The target was an antitoxin Xre/MbcA/ParS-like toxin-binding domain-containing protein from Oxalobacteraceae, and the site of interest spanned parts of its helices and their adjoining loops.

Target sequence: MKTRASMFSGNPMDVIRTMRSGVTALIVPAMAARLNITQDLLFEALRLPKSTIKARISGSKPLSSTEQDRFYRAEKSIAKAVAVFENEESGCRWMTSEISALGNVTPLSLLDTEAGYELVLDTLGRIEYGVYA

Starting minibinder, 69 residues: MSEKEIKEAIEEIRKMVEKFEKMRKEGAPKKDILALKEEIDVKIIAMMAKVVDDDEKLKELLEYNKKIL

Co-folded model of the target and the binder:
């Protein structure tokens, strides 16, 4: 089934607005589904205002730099976790589990800051490289 | 690391978690509880590296992690 391009019909300005809104609109539901959480929980974990994000998407407005950074960090963290655990479900489960070594929070909830993101990546690196003998 | 050694290490983690839960329930000194928690954290993360391709053992380790939250 060829569905990836189905949202790109219409006049050029509508296509551009759809691509900008559609990229965010595709990423949000896809990321929530991949993590097996609700979109509301995703917004809450990333500390993003749900109504503001939805309004930006509806009005074909770009996300703020802060909003883009948080989604980008989530994408990269999920990809790294899946790679480290060599299993989609395991990587995603780790991202949404409260982790004692991280101070009893989910890795997903740390991605609202650069320091939290670095801590998530450092922890995955420690898992990947087997800091232990 | 052999399958037997992995199984023994995970069993050691299980016993440490039982001790942690007992200490917390009985009101042992907070310093001692936190020291044990840190030791368990390190062992859990180390064992995750050894069992990355074993979803059942990884699930077990995440259950132990949950118990020491």
């Amino acid at each position: 089934m060829k569905t990836r391009a189905s949202m790109f019909s219409g006049n050029p300005m509508d296509v551009i607005r759809t691509m900008r809104s559609g990229v965010t609109a595709l990423i949000v539901p896809a990321m929530a589904a991949r993590l097996n959480i609700t979109q509301d929980l995703l917004f809450e974990a990333l500390r993003l205002p749900k109504s503001t994000i939805k309004a930006r998407i509806s009005g074909s407005k770009p996300l703020s730099s802060t909003e883009q950074d948080r989604f980008y960090r989530a994408e990269k963290s999920i990809a790294k976790a899946v790679a480290v655990f060599e299993n989609e479900e395991s990587g995603c489960r780790w991202m949404t589990s409260e982790i004692s070594a991280l101070g009893n929070v989910t890795p997903l909830s740390l991605l609202d800051t650069e320091a939290g993101y670095e801590l998530v990546l450092d922890t995955l690196g420690r898992i990947e490289y087997g800091v232990y003998a | 690391m052999s399958e037997k050694e992995i199984k023994e290490a995970i069993e050691e983690i299980r016993k440490m978690v039982e001790k942690f839960e007992k200490m917390r329930k009985e009101g042992a000194p907070k310093k001692d509880i936190l020291a044990l928690k840190e030791e368990i954290d390190v062992k859990i993360i180390a064992m995750m590296a050894k069992v990355v391709d074993d979803d059942e053992k990884l699930k077990e380790l995440l259950e132990y992690n949950k118990k020491i939250l």

The target's site mixed nonpolar and aromatic residues (Phe85, Trp94, Ile99, Ile127, Tyr132) with polar ones (Asn87, Ser90, Arg93, Ser100, Asn104). Every structure and binding change described here came from a computer prediction, not a measurement. Each design was made from, and compared with, the best one so far, called the parent. The starting binder could not be placed reliably on the target.

The first design, S2N/A35K/D41V, was a poorer predicted binder. It altered a loop residue and made the binder's second helix more positive. Neither it nor the parent had a dependable pose, so contacts could not explain the difference.

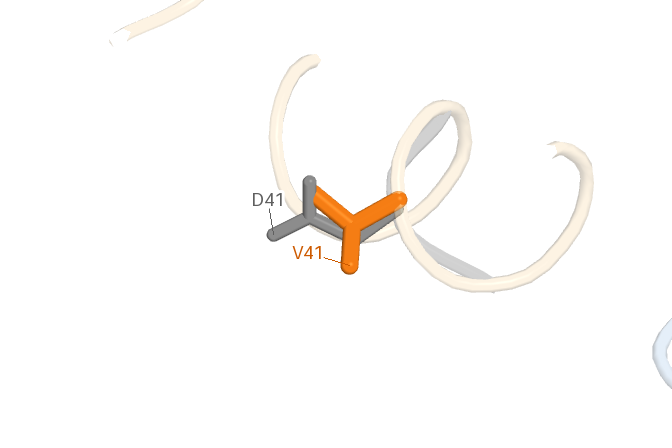
D41V, with the old binder laid onto the new pose, the old side chain gray and the new one orange; target residues, blue in close-ups, are too distant to be drawn. Only one of the repeated predictions is pictured each time, with dashes for its possible hydrogen bonds; the text goes by what most predictions agree on, which may be fewer bonds.

D41M/K59E was expected to reduce affinity. It replaced an acid in the second helix with a nonpolar side chain and reversed a charge in the third. The placement remained uncertain, and the starting sequence stayed the parent.

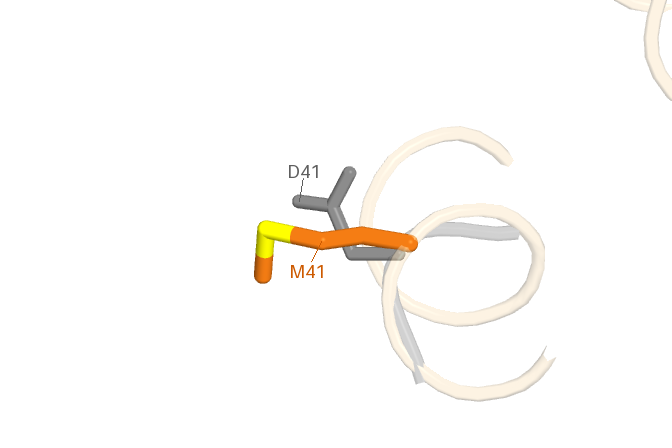
D41M, with the old binder laid onto the new pose and no target residue near enough to draw.

V52A/D55H/L62M was a far better predicted binder and became the parent. The binder now had a well-defined position. In its third helix, His55 hydrogen-bonded to and rested against target Asn87, while the nonpolar Met62 lay against target Ile99. Ala52, in the preceding loop, grazed target Val84 and Phe85. A smaller side chain there may have allowed a closer approach, but the three contributions could not be separated.

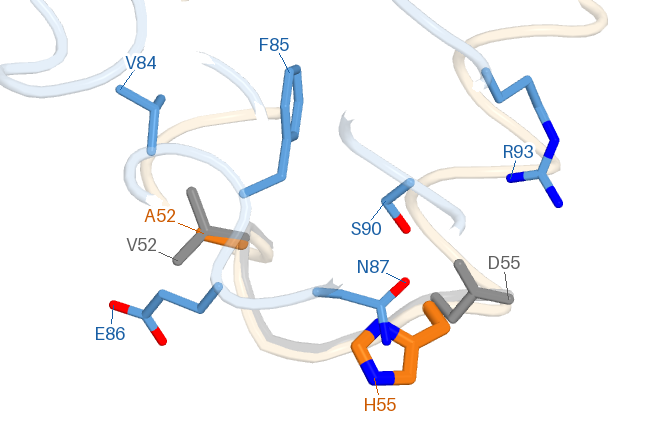
D55H and V52A with target Val84, Phe85, Glu86, Asn87, Ser90 and Arg93.

I45V/L69P was predicted to destabilize the complex greatly. In the parent, Ile45 on the second helix had met target Arg126, Ile127 and Tyr132, and the terminal Leu69 had covered target Glu98, Ile99, Ser100 and Asn104. Both replacements had less reach, which may explain why no reliable pose remained.

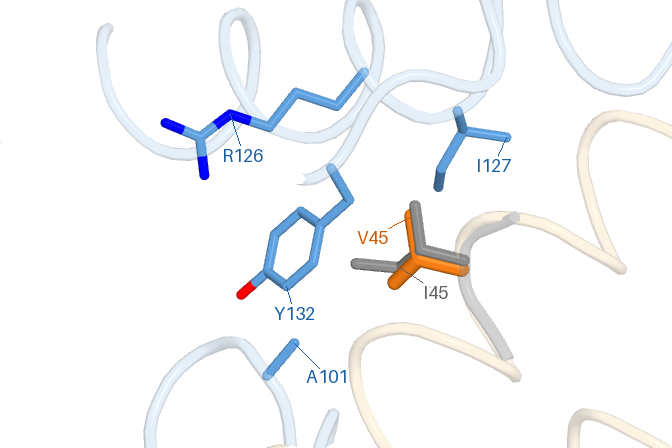
I45V laid onto the parent's pose, with target Ala101, Arg126, Ile127 and Tyr132.

With V42T/I68D, expected affinity fell sharply. Binder Val42 had touched target Tyr132, and Ile68, late in the third helix, had leaned on target Ser100. The placement became uncertain, perhaps because polar and charged groups are costly to remove from water unless they find suitable partners.

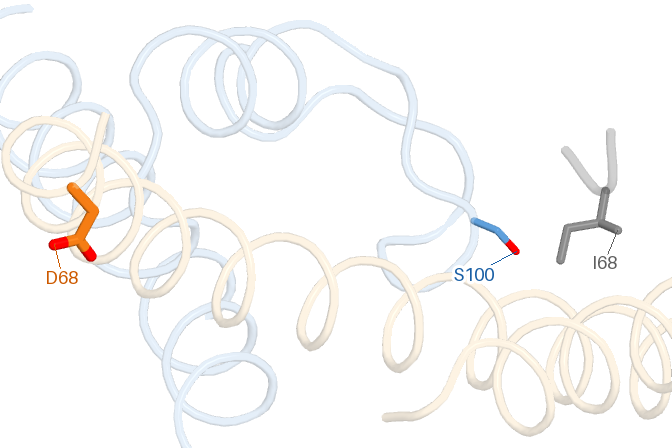
I68D laid onto the parent's pose, beside target Ser100.

K50V/A52V gave a much poorer predicted binder, with no trustworthy pose. Binder Lys50 had made no lasting target contact, whereas Ala52 had brushed target Val84 and Phe85. Restoring valine may have crowded that spot, although Val50, a weak helix former, could also have unsettled the second helix.

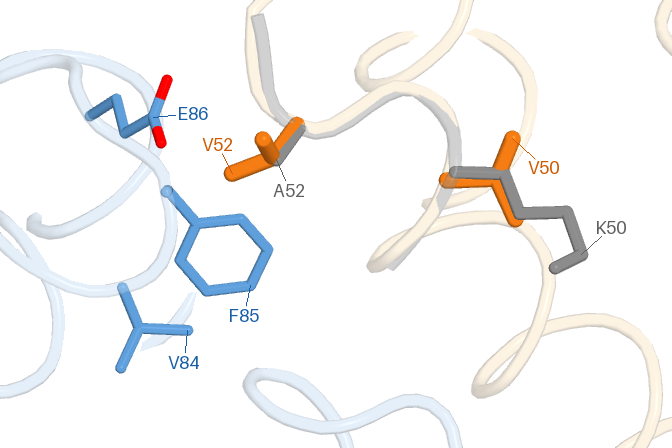
A52V and K50V laid onto the parent's pose, with target Val84, Phe85 and Glu86.

H55D/E63K was expected to reduce affinity. Binder Asp55 traded histidine's contacts with target Asn87 for a hydrogen bond to Ser90 and a salt bridge with Arg93, but it also sat near the target's negatively charged Glu89. Binder position 63 had no consistent contact before or after. Repulsion may have offset the new bonds, a reminder to judge a salt bridge together with its surroundings.

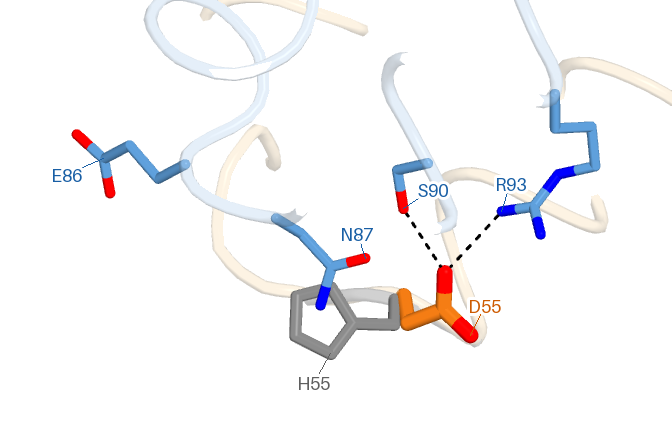
H55D with target Glu86, Asn87, Ser90 and Arg93.

For I68V/L69V, the prediction was a strongly destabilized complex. The binder's last two residues had rested on the target loop around Ser100, and with both shortened the pose became unreliable. Valine is also nonpolar, so size and shape probably mattered here.

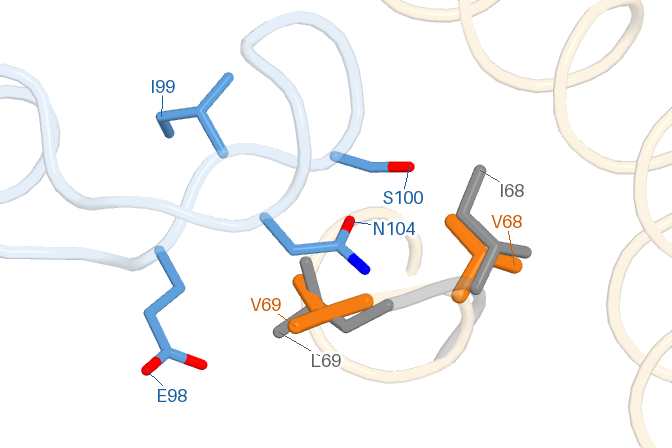
L69V and I68V with target Glu98, Ile99, Ser100 and Asn104.

D41T/M62N/L69Q was a far poorer predicted binder. Binder Asp41 had hydrogen-bonded to target Ser100 and touched Ala101, while binder Met62 and Leu69 had both met target Ile99. Removing the carboxylate and making two nonpolar side chains polar probably loosened three holds on one loop, and no dependable placement was found.

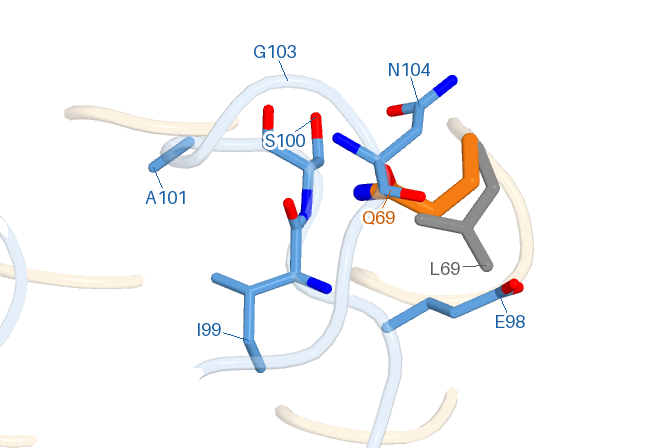
L69Q laid onto the parent's pose, with target residues including Glu98, Ile99, Ser100 and Asn104.

A large loss of affinity was expected from D41E/H55F, whose pose was uncertain. Glutamate kept the charge of binder Asp41 but may have been too long for its hydrogen bond to target Ser100. Phenylalanine's ring could not replace the hydrogen bond from binder His55 to target Asn87.

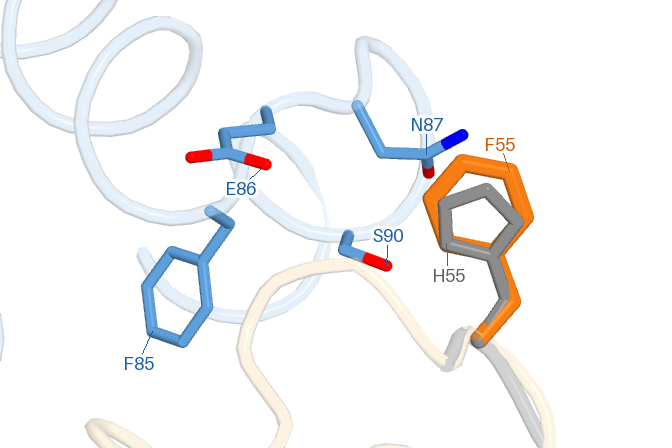
H55F laid onto the parent's pose, with target Phe85, Glu86, Asn87 and Ser90.

M48F/D53S was predicted to stabilize the complex and was carried forward. Phe48, on the binder's second helix, met the same target residues as methionine had, Phe85 and Ile127, and its rigid ring may have fitted them better. Binder Asp53 had grazed target Glu86, whereas Ser53 made no regular contact, possibly easing repulsion between two acids. The gain came even though binder Met62 lost touch with target Ile99.

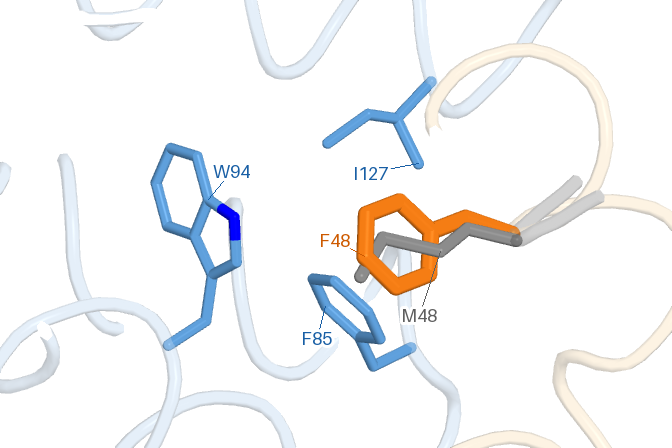
M48F with target Phe85, Trp94 and Ile127.

S53H/N65M produced a much poorer predicted binder that could not be placed reliably. Binder Ser53 had lacked a steady partner, but Asn65 in the third helix had hydrogen-bonded to the backbone of target Glu98 and Ser100 and lain against Ile99. Methionine could not reproduce those bonds, the likelier cause of the loss.

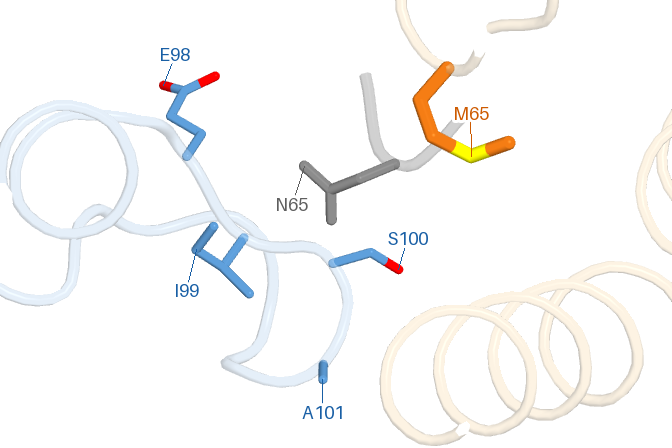
N65M laid onto the parent's pose, with target Glu98, Ile99, Ser100 and Ala101.

I45M/L58W was expected to enhance affinity and became the parent. Binder Met45 kept the contact with target Ile127, gave up Arg126 and reached Ala101 and Tyr132. Where binder Leu58 had met only target Phe85, Trp58 also spread over Ser90, Arg93 and Trp94. A flexible chain and a broad ring plausibly covered this partly aromatic surface more fully, though either could have supplied the gain.

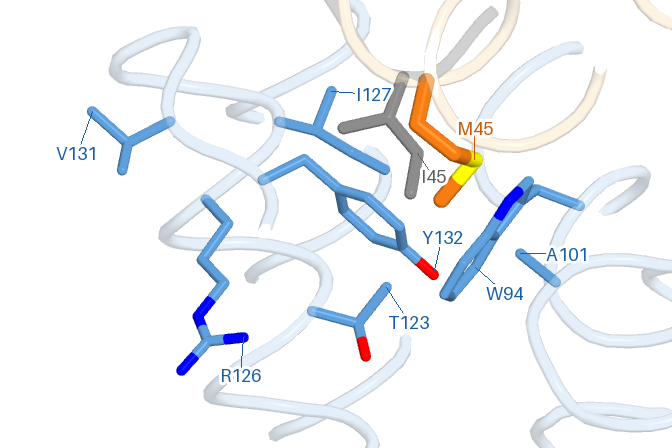
I45M with target residues including Ala101, Arg126, Ile127 and Tyr132.

K37A/W58H was predicted to destabilize the complex severely, leaving the pose in doubt. Alanine could not keep the hydrogen bonds from Lys37, on the binder's second helix, to target Ser100 and Asn104. Histidine, smaller and more polar than tryptophan, probably covered less of the target patch around Phe85 and Trp94.

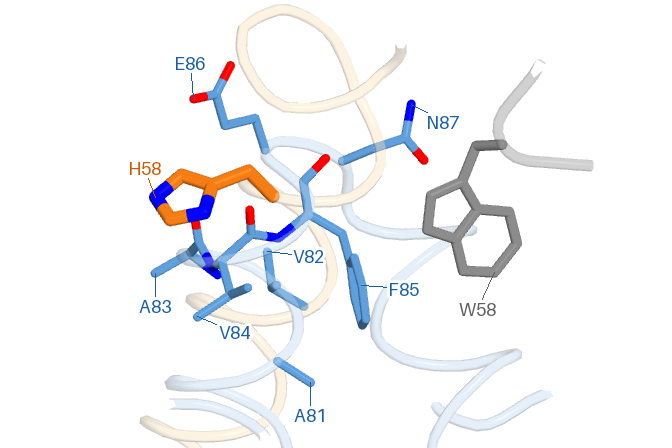
W58H laid onto the parent's pose, with target residues Ala81 through Asn87.

D41E/I68K was expected to reduce affinity greatly. Binder Asp41 and Ile68 had both contacted target Ser100, one with a hydrogen bond and the other with a nonpolar surface. Longer, charged replacements may have fitted poorly there, and the binder had no clear placement.

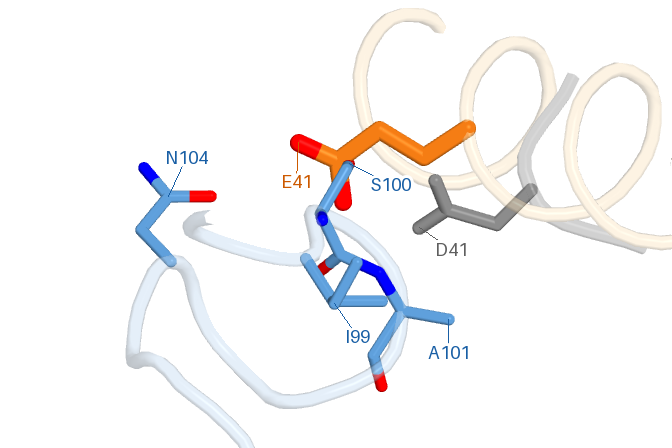
D41E laid onto the parent's pose, with target Ile99, Ser100, Ala101 and Asn104.

V42W/L69K was a far poorer predicted binder. Binder Trp42 kept valine's contact with target Tyr132 and added Arg126, but Lys69 retained only target Asn104, losing Glu98 and Ser100. Elsewhere, binder Lys37, Phe48 and Met62 lost target Asn104, Ile127 and Trp94, respectively. New contacts with target Phe85, Ser90 and Ser97 suggested that the binder had shifted into a less favorable fit.

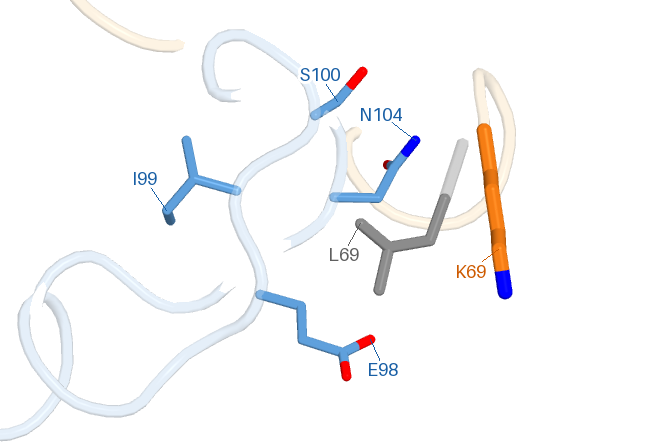
L69K with target Glu98, Ile99, Ser100 and Asn104.

With D41K/A49E, the complex was predicted to be much less stable, and the pose was unreliable. Lysine reversed the charge of the binder side chain that had bonded to target Ser100. Binder Ala49 had just reached target Ile127 and Glu128, so glutamate there may have brought both crowding and repulsion.

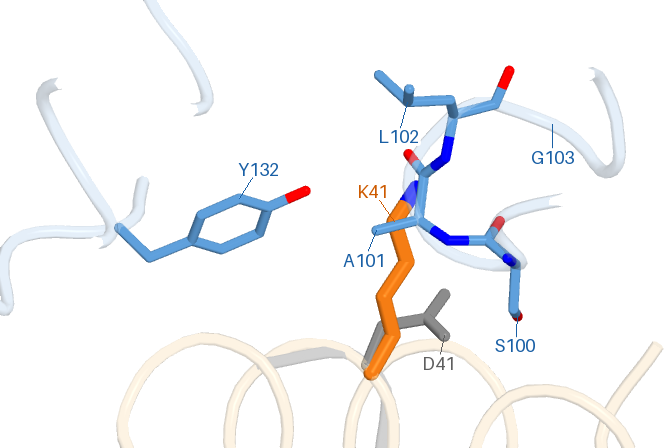
D41K laid onto the parent's pose, with target Ser100 through Gly103 and Tyr132.

The best design overall combined I45M/M48F/V52A/D53S/D55H/L58W/L62M. It was a far better predicted binder than the start, with a confidently modelled interface.

Final sequence: MSEKEIKEAIEEIRKMVEKFEKMRKEGAPKKDILALKEEIDVKIMAMFAKVASDHEKWKELMEYNKKIL

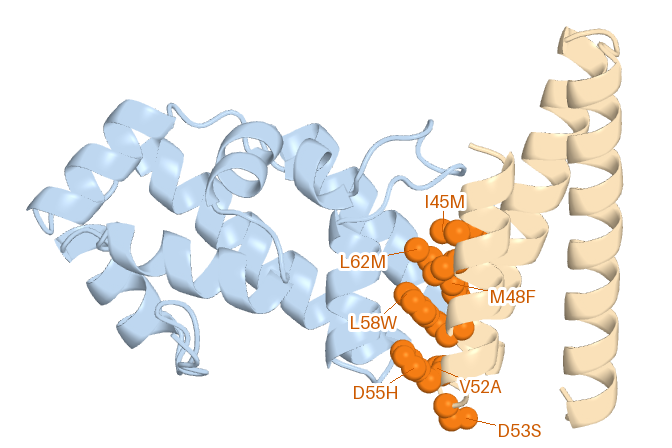
The final complex, with the target pale blue, the binder pale orange and side chains that differ from the start as orange spheres.

The predictions favored a binder whose second and third helices laid nonpolar side chains across the target's Phe85, Trp94, Ile127 and Tyr132. These were a compact Val42, flexible Met45 and Met62, and aromatic Phe48 and Trp58. At the edge of that patch, they favored a small Ala52 in the binder's loop and a hydrogen-bonding His55, which finally paired with target Ser90. Against the target loop from Glu98 to Asn104, they favored hydrogen bonds from binder Lys37, Asp41 and Asn65, supported by the full-sized nonpolar Ile68 and Leu69.

Designs fared worse in the predictions when they replaced those hydrogen-bonding residues, even with Asp41 merely lengthened to glutamate, or when they shortened the binder's last two side chains or made them polar. Valine at binder position 52, tryptophan at 42 and acids near the target's Glu89 or Glu128 also appeared best avoided. Because every design changed several residues together, these preferences remained inferences about individual positions.